# Mutating a minibinder against a Chloroflexota ABM domain protein

Target sequence: MIVSVLSRKTAITDPDEWDRRAGRLLERLRPLLERQPGFLGIELSHGEGDSMTEVTRWRSLADCQHYVRDGAAATAATISDALLPTAPYPNGAWTRETREVET

Starting binder sequence: GFYRVEVEYELDGDELTIVSLSRGGEEIEIDEITIDLDEVKELLDGDVDFEFIDVVVHVDEDGDVVAVFAEYKVKDDDEEYYAEVIFLLLN

Modelled complex:
């Protein structure tokens, strides 16, 4: 199984507002992701302070890389930034780490 | 939707400059884009070794750049994994 962890900081730090926006974000992202070959699941987590992680799981590295490299991930990132704006950079930097995990 | 394009870049030390973009053999005219790889590495937590792999660019239907990301391969003991830093160029 492949696990992809996308990390960034958000402008939303209030836990209740974060939860509301995260719920709306998942509703918008899930239809996009469920159409991607090999997609297995997504989770969003509010970390310490303004930190956020998005974890996606995939059947294979090739499926995950196709999603990341073929534009669907950029579409998802645009939706994510609109609902949970990135802080503190105008052009915000996000990090993604993709690993194989034993099942 | 968004489209991956072919990227030609130059690397001078830690400064990566995107020289040209093309899609289906046709050049897309862009302003110069420069990325400081030292700043990218700091975002990826510099406690591990990073090997720069490539830069990927996505454009919209009008040809405007909407995302740029730098890809790295990371080696940590016996583990290899991919790490990426993504810049969204919204508006």

The target is an ABM domain-containing protein from Chloroflexota, possibly a single domain of it. The site combines helical residues between Leu61 and Asp81 with a strand running from Trp94 to Arg99. The 91-residue binder pairs its last strand with that target strand and rests other side chains against the helical surface.

All structures and outcomes here are computed from models of the interface, not measured. Each variant is compared with the parent sequence, the best design so far. Mutations always refer to the binder.

## Glu79 to Tyr, Glu84 to Leu

What happens when two acids on the pairing strand become uncharged?

Prediction: The variant is predicted to bind far worse. In the parent, these glutamates form salt bridges with target Arg99 and Arg96, respectively. Neither replacement can do so, which may explain why no reliable pose emerges.

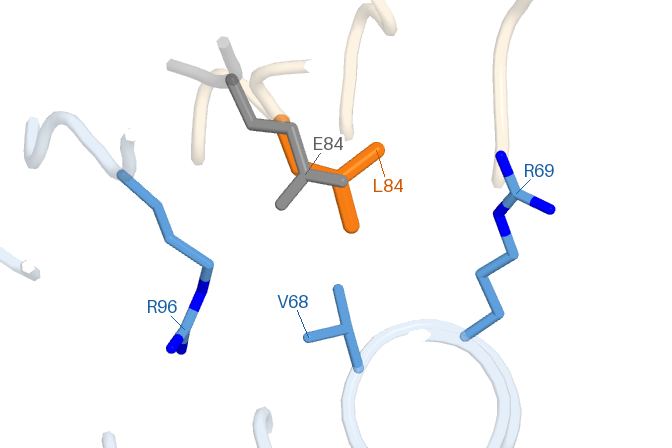
Glu84 to Leu, overlaid on the parent pose near target Val68, Arg69 and Arg96, with the old side chain gray, the new one orange and target residues blue. Dashes in these pictures mark polar contacts in a single prediction; the discussion ignores those that don't recur across predictions.

## Leu44 to Asn, Glu84 to Trp, Leu90 to Glu

How do two polar substitutions and a large aromatic fare?

Prediction: Predicted affinity falls, and the binder's placement is uncertain. Helix residue Leu44 packs on target Thr95, and strand residue Leu90 on Thr78 and Asp81. Glu90 might repel Asp81, while Trp84 gives up the charge pairing with Arg96.

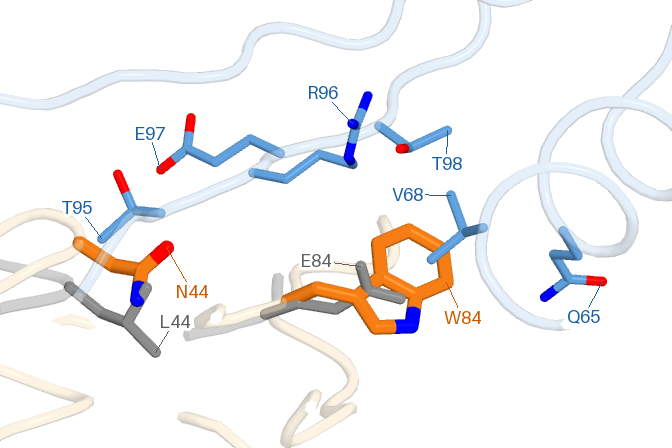
Glu84 to Trp and Leu44 to Asn, with target Thr95, Arg96 and Glu97.

## Phe2 to Gln, Glu79 to Asp, Glu84 to Arg

What follows from replacing a ring, shortening one acid and reversing another's charge?

Prediction: The modelled interaction gets weaker, with no dependable pose. Phe2, on the first strand, covers target Ala74, Thr75 and Thr78, a patch that polar glutamine may suit less. Arg84 could repel target Arg96, though the mutations' effects cannot be separated.

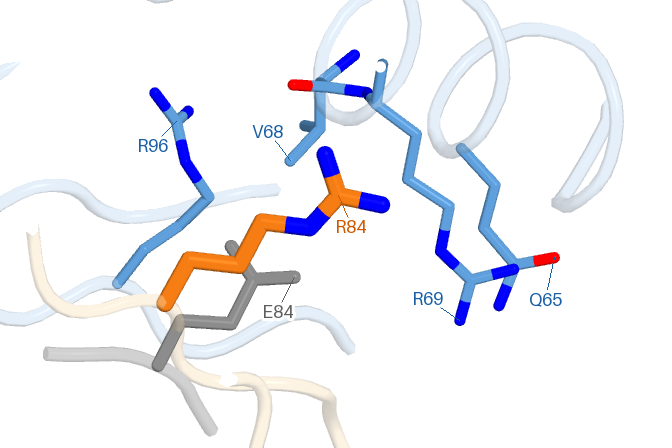
Glu84 to Arg, overlaid on the parent pose near target Arg69 and Arg96.

## Phe2 to Tyr, Leu43 to Asp, Tyr82 to Asn

What does added polarity do at three packing positions?

Prediction: Affinity is expected to drop sharply, and the model cannot settle on a complex. Helix residue Leu43 packs on target Ala93, and strand residue Tyr82 on Leu61. Asp and Asn are poor partners for these nonpolar groups, while Tyr2 adds a hydroxyl to the ring that meets the helix.

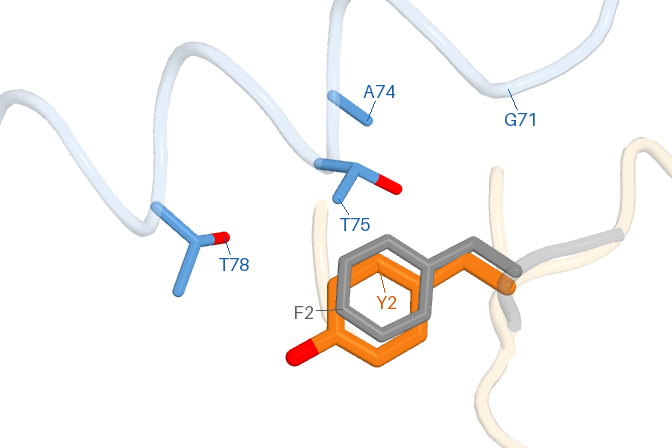
Phe2 to Tyr, overlaid on the parent pose near target Ala74, Thr75 and Thr78.

## Phe2 to Asn, Arg4 to Trp, Val56 to Ala

How does the binder respond to changes opposite the target's helical surface?

Prediction: This variant is predicted to bind worse and lacks a trustworthy pose. Trp4 removes a positive charge close to target Arg69, but Asn2 sacrifices the ring on the helix, and Ala56 trims a strand residue that grazes Arg69. Lost packing may outweigh any relief of repulsion.

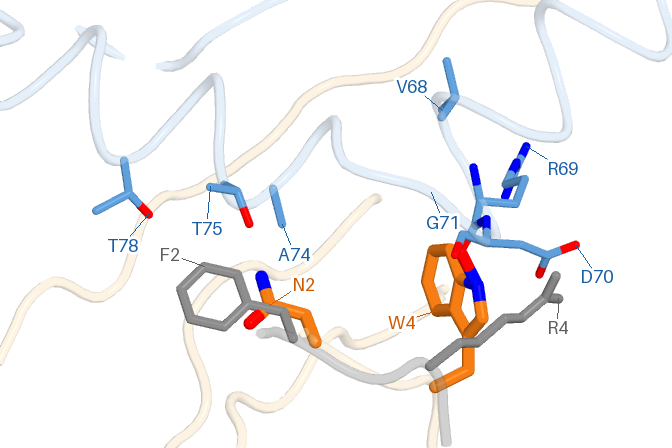
Arg4 to Trp and Phe2 to Asn, with target Arg69, Ala74, Thr75 and Thr78.

## Phe87 to Arg

What happens when an aromatic on the pairing strand becomes charged?

Prediction: The mutation is expected to enhance affinity, and the variant becomes the parent sequence. Phe87 packs on target Ala93, whereas Arg87 only brushes Tyr89. These contacts do not explain the gain.

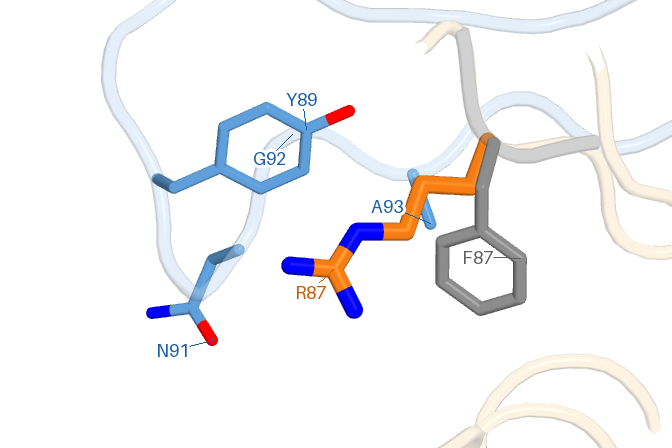
Phe87 to Arg, with target Tyr89 and Ala93.

## Tyr82 to Gln

How does an amide compare with this ring?

Prediction: The change is predicted to be very harmful, leaving no reliable pose. Tyr82 packs on target Leu61 and makes a backbone hydrogen bond with Thr98. Glutamine retains the backbone groups, so this single mutation suggests that the side chain matters.

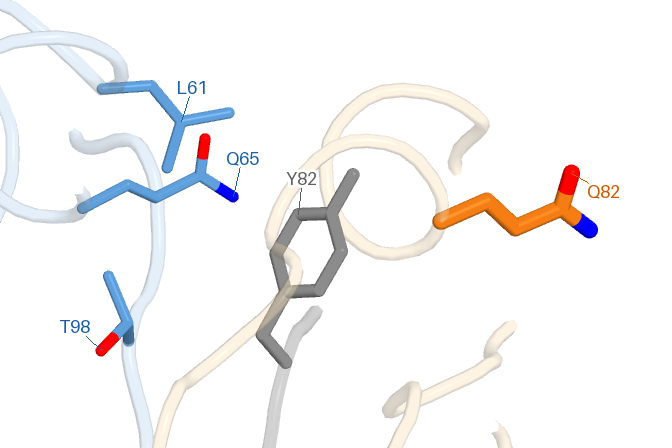
Tyr82 to Gln, overlaid on the parent pose near target Leu61, Gln65 and Thr98.

## Leu43 to Gln, Tyr82 to Pro, Ala83 to Asn

What do two amides and a strand proline bring?

Prediction: Predicted affinity falls steeply, and docking is unresolved. In this parent, Leu43 lightly touches target Thr95, and Ala83 skims Arg96 and Glu97. Proline is a plausible cause, since it removes the ring from Leu61 and lacks the backbone NH used in strand pairing.

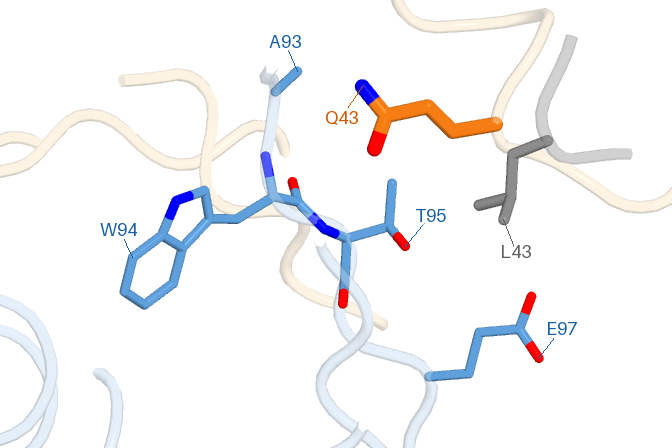
Leu43 to Gln, overlaid on the parent pose near target Ala93 and Thr95.

## His58 to Asn, Ala70 to Val, Glu84 to Asp

How do these modest changes across three strands combine?

Prediction: The variant is predicted to bind far better and becomes the parent sequence. Asn58 keeps histidine's hydrogen bond to the backbone of target Arg69 and its packing on Ala74, but releases Gly71. Asp84 preserves the salt bridge and backbone bond with Arg96, while Val70 has no steady target contact.

Elsewhere, binder Arg4 gains a salt bridge with target Asp70. Shorter polar side chains may seat the binder more snugly, but no single mutation can take the credit.

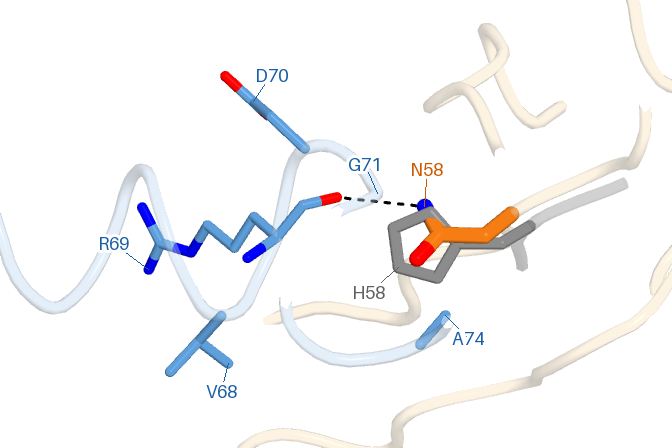
His58 to Asn, with target Arg69, Gly71 and Ala74.

## Glu39 to Leu, Ala67 to Gly, Tyr82 to Val

What results from one helix change and two smaller strand residues?

Prediction: The modelled interaction gets much weaker, with no convincing pose. Glu39 has no lasting target contact, and Ala67 only grazes target Ala74. Valine is hydrophobic but may be too short to replace Tyr82 against Leu61, and glycine may loosen its strand.

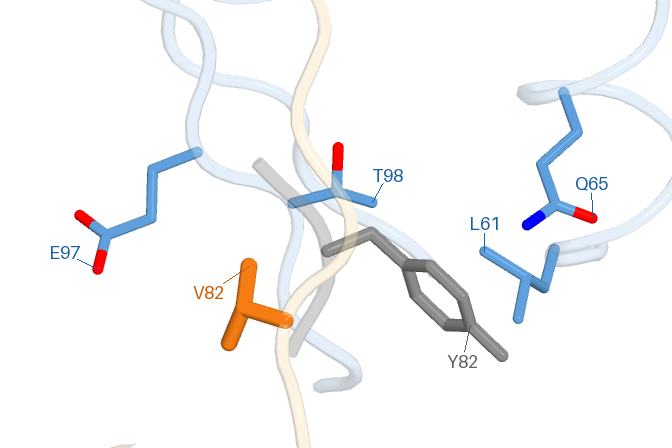
Tyr82 to Val, with target Leu61, Gln65 and Thr98.

## Tyr3 to Leu, Asn58 to Ala, Phe69 to Asp

What happens when three residues near target Gly71 and Ala74 change?

Prediction: The set is expected to reduce affinity greatly, and placement becomes uncertain. Tyr3 makes only slight contact with Gly71. Ala58 cannot make a side-chain hydrogen bond to target Arg69, and Asp69 puts a charge where binder Phe69 packs on Ala74. Either could be costly.

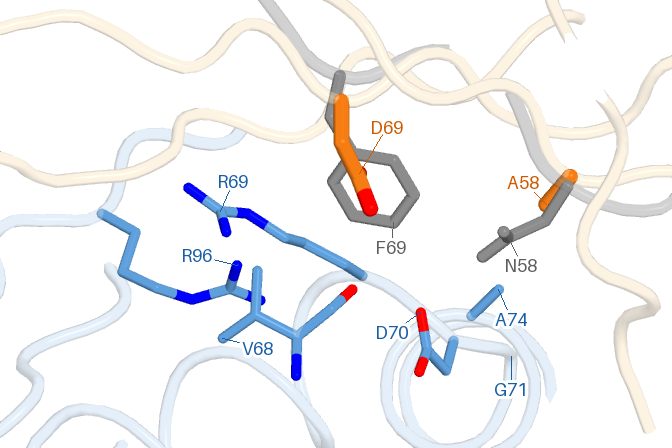
Asn58 to Ala and Phe69 to Asp, overlaid on the parent pose near target Val68, Arg69 and Ala74.

## Ala83 to Glu

What does another acid do on the pairing strand?

Prediction: It is predicted to be very harmful. The pose shifts, and position 83 now brushes target Gln65 and Arg69 instead of Arg96 and Glu97. Binder Arg87 gains a salt bridge with Asp81, but Glu79 loses its bridge with Arg99, and Tyr81 leaves Glu97 and Arg99. A long acid here appears to disturb the strand's alignment.

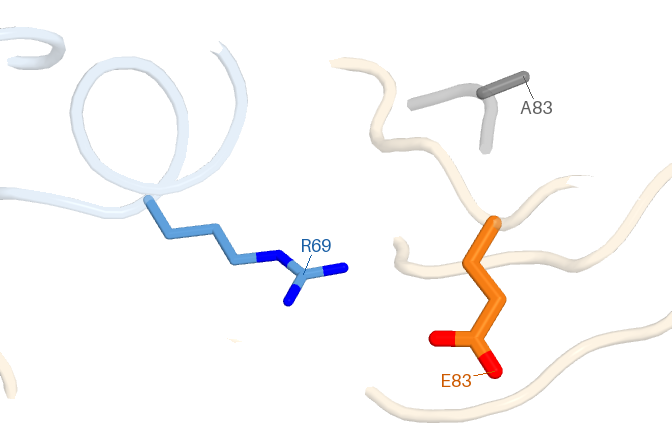
Ala83 to Glu near target Arg69, with the parent overlaid on the variant's pose.

## Tyr81 to Leu, Asp84 to Asn, Leu90 to His

How do three substitutions along the last strand fare?

Prediction: Predicted affinity falls. Leu81 keeps tyrosine's packing on target Arg99 but loses Glu97. Asn84 retains the backbone bond with Arg96, without the salt bridge or packing. His90 trades packing on Thr78 for a hydrogen bond to Asp81, apparently too little compensation.

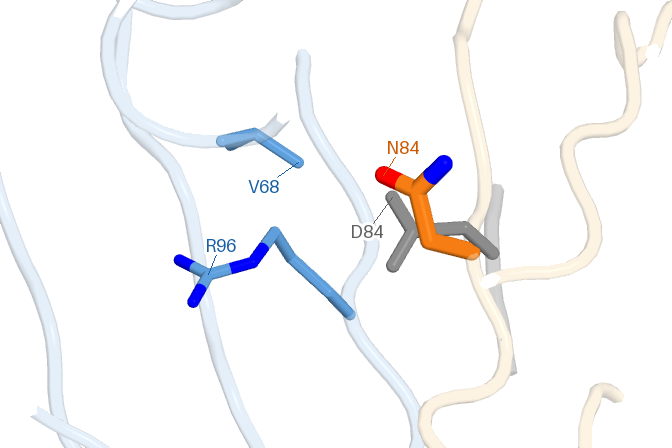
Asp84 to Asn, with target Val68 and Arg96.

## Ile86 to Leu

Does moving a side-chain branch matter?

Prediction: The variant is predicted to bind far worse, with no reliable pose. Ile86 packs on target Trp94 and pairs with its backbone. Leucine generally favors strands less than isoleucine does, which might matter in this parent, but the contacts offer no clear explanation.

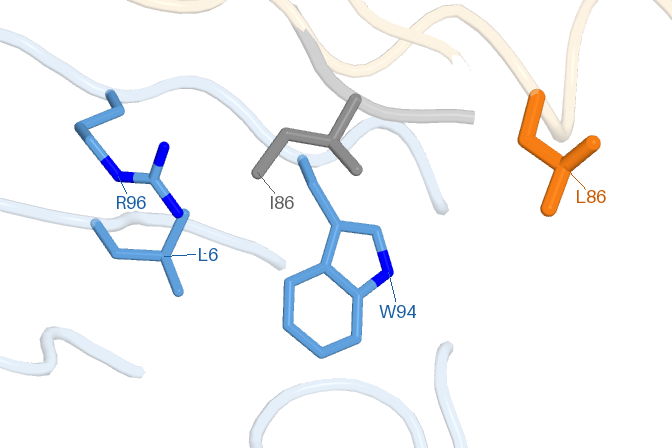
Ile86 to Leu, overlaid on the parent pose near target Leu6, Trp94 and Arg96.

## Val65 to Ile, Ile86 to Leu

What if Leu86 comes with a larger residue on the neighboring strand?

Prediction: The modelled interaction is again much weaker than the parent's, and the pose unresolved. Val65 has no steady target contact, and enlarging it does not offset the change opposite target Trp94.

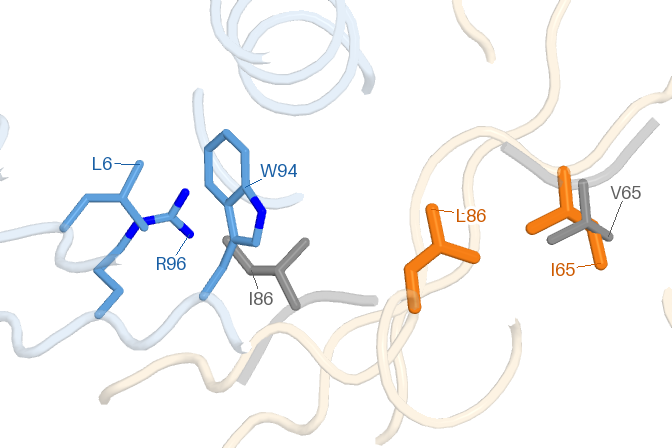
Ile86 to Leu in the variant with Val65 to Ile, overlaid on the parent pose near target Trp94 and Arg96.

## Gly1 to Ser, Phe50 to Tyr

What do two hydroxyl groups do outside the main contacts?

Prediction: The pair is predicted to be helpful and enters the parent sequence. Terminal Ser1 makes no steady target contact, while strand residue Tyr50 newly grazes target Glu97. Binder Ile86 gains packing on Arg96, and Phe69 loses it on Ala74. These small shifts leave the gain unexplained.

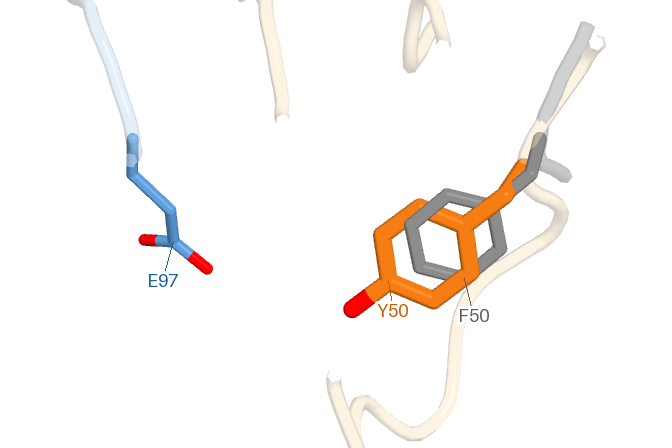
Phe50 to Tyr, with target Glu97.

## Gly63 to Ile, Val65 to Ile, Ile86 to Leu

How do Ile65 and Leu86 behave in this parent, alongside a loop mutation?

Prediction: Predicted affinity rises, and all three mutations are carried forward. Ile63 makes no steady target contact, and Ile65 brushes target Thr78. Leu86 keeps the backbone bond and packing with Trp94 but gives up Thr95 and Arg96. Binder Phe2 gains packing on Thr78 and Leu43 on Thr95, while Leu44 moves to Glu97.

Leucine's effect therefore seems to depend on context. Ile63, the inherited Ser1 and Tyr50, or their combination could make the difference.

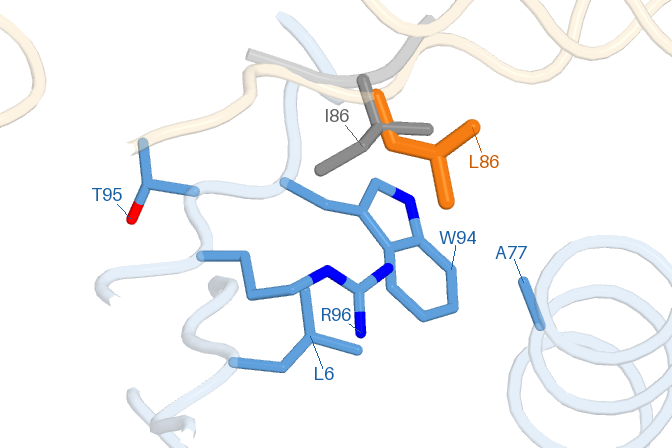
Ile86 to Leu, with target Trp94, Thr95 and Arg96.

## Glu71 to Met

What happens when this strand acid becomes a neutral chain of similar length?

Prediction: The mutation is expected to reduce affinity sharply, and no dependable pose remains. Glu71 forms a salt bridge with target Arg69. Methionine cannot, which suggests that the charge matters.

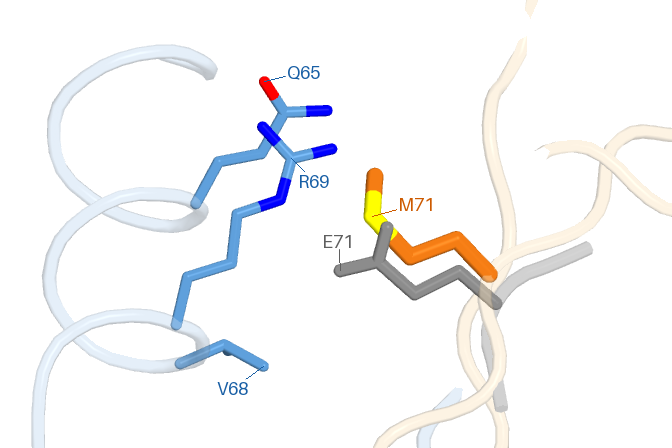
Glu71 to Met, overlaid on the parent pose near target Val68 and Arg69.

## Ser1 to Ile, Phe2 to Leu

How do two aliphatic residues fare at the N-terminus?

Prediction: The variant is predicted to bind far worse. Position 1 grazes target Thr75 either way. Phe2 spreads across Gly71, Ala74, Thr75 and Thr78, whereas Leu2 packs only on Ala74 and adds a backbone hydrogen bond to Thr75. Reduced coverage is the likely cause, though Ile1 may contribute.

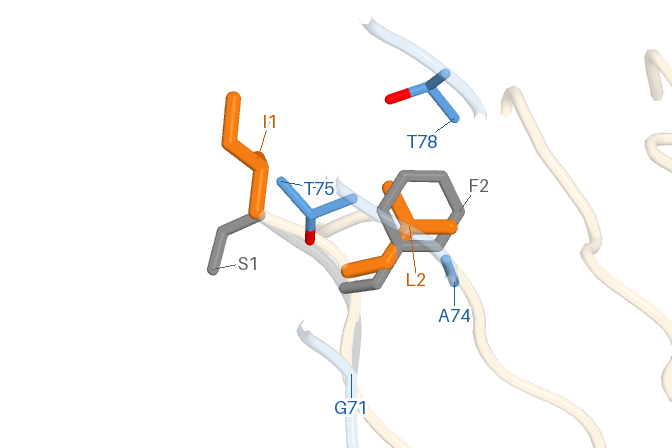
Phe2 to Leu and Ser1 to Ile, with target Gly71, Ala74, Thr75 and Thr78.

## The final design and its interface

The best design is the variant that introduces Ile63, Ile65 and Leu86 together. It also carries Ser1, Tyr50, Asn58, Val70, Asp84 and Arg87. It has a confidently modelled interface and is predicted to bind far better than the starting binder.

Final binder sequence: SFYRVEVEYELDGDELTIVSLSRGGEEIEIDEITIDLDEVKELLDGDVDYEFIDVVVNVDEDIDIVAVFVEYKVKDDDEEYYADVLRLLLN

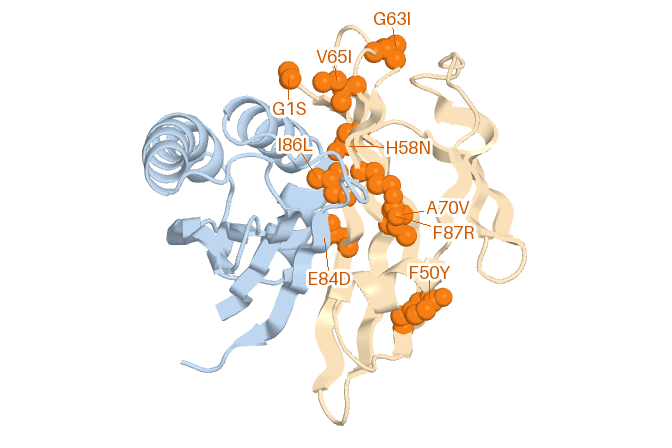
The final complex, with the target pale blue, the binder pale orange and side chains that differ from the start as orange spheres.

The predictions favor a binder strand that pairs with target Trp94, Arg96 and Thr98 through positions 86, 84 and 82. They favor tyrosine at 82 against Leu61, a small residue at 83, and a hydrophobic residue at 86, where leucine suits only one tested background.

They also favor acids facing the target's arginines: Glu71 for Arg69, Asp84 for Arg96 and Glu79 for Arg99. Binder Phe2 and Phe69 cover the helical surface, Asn58 bonds to the Arg69 backbone, and Tyr81 lies across Glu97 and Arg99. Leucines at 43, 44 and 88 complete the packing.

The clearest changes to avoid are glutamine at 82, glutamate at 83 and methionine at 71. The predictions also discourage removing the negative charge at 79 or 84 or replacing Phe2, although that evidence comes only from combined mutations.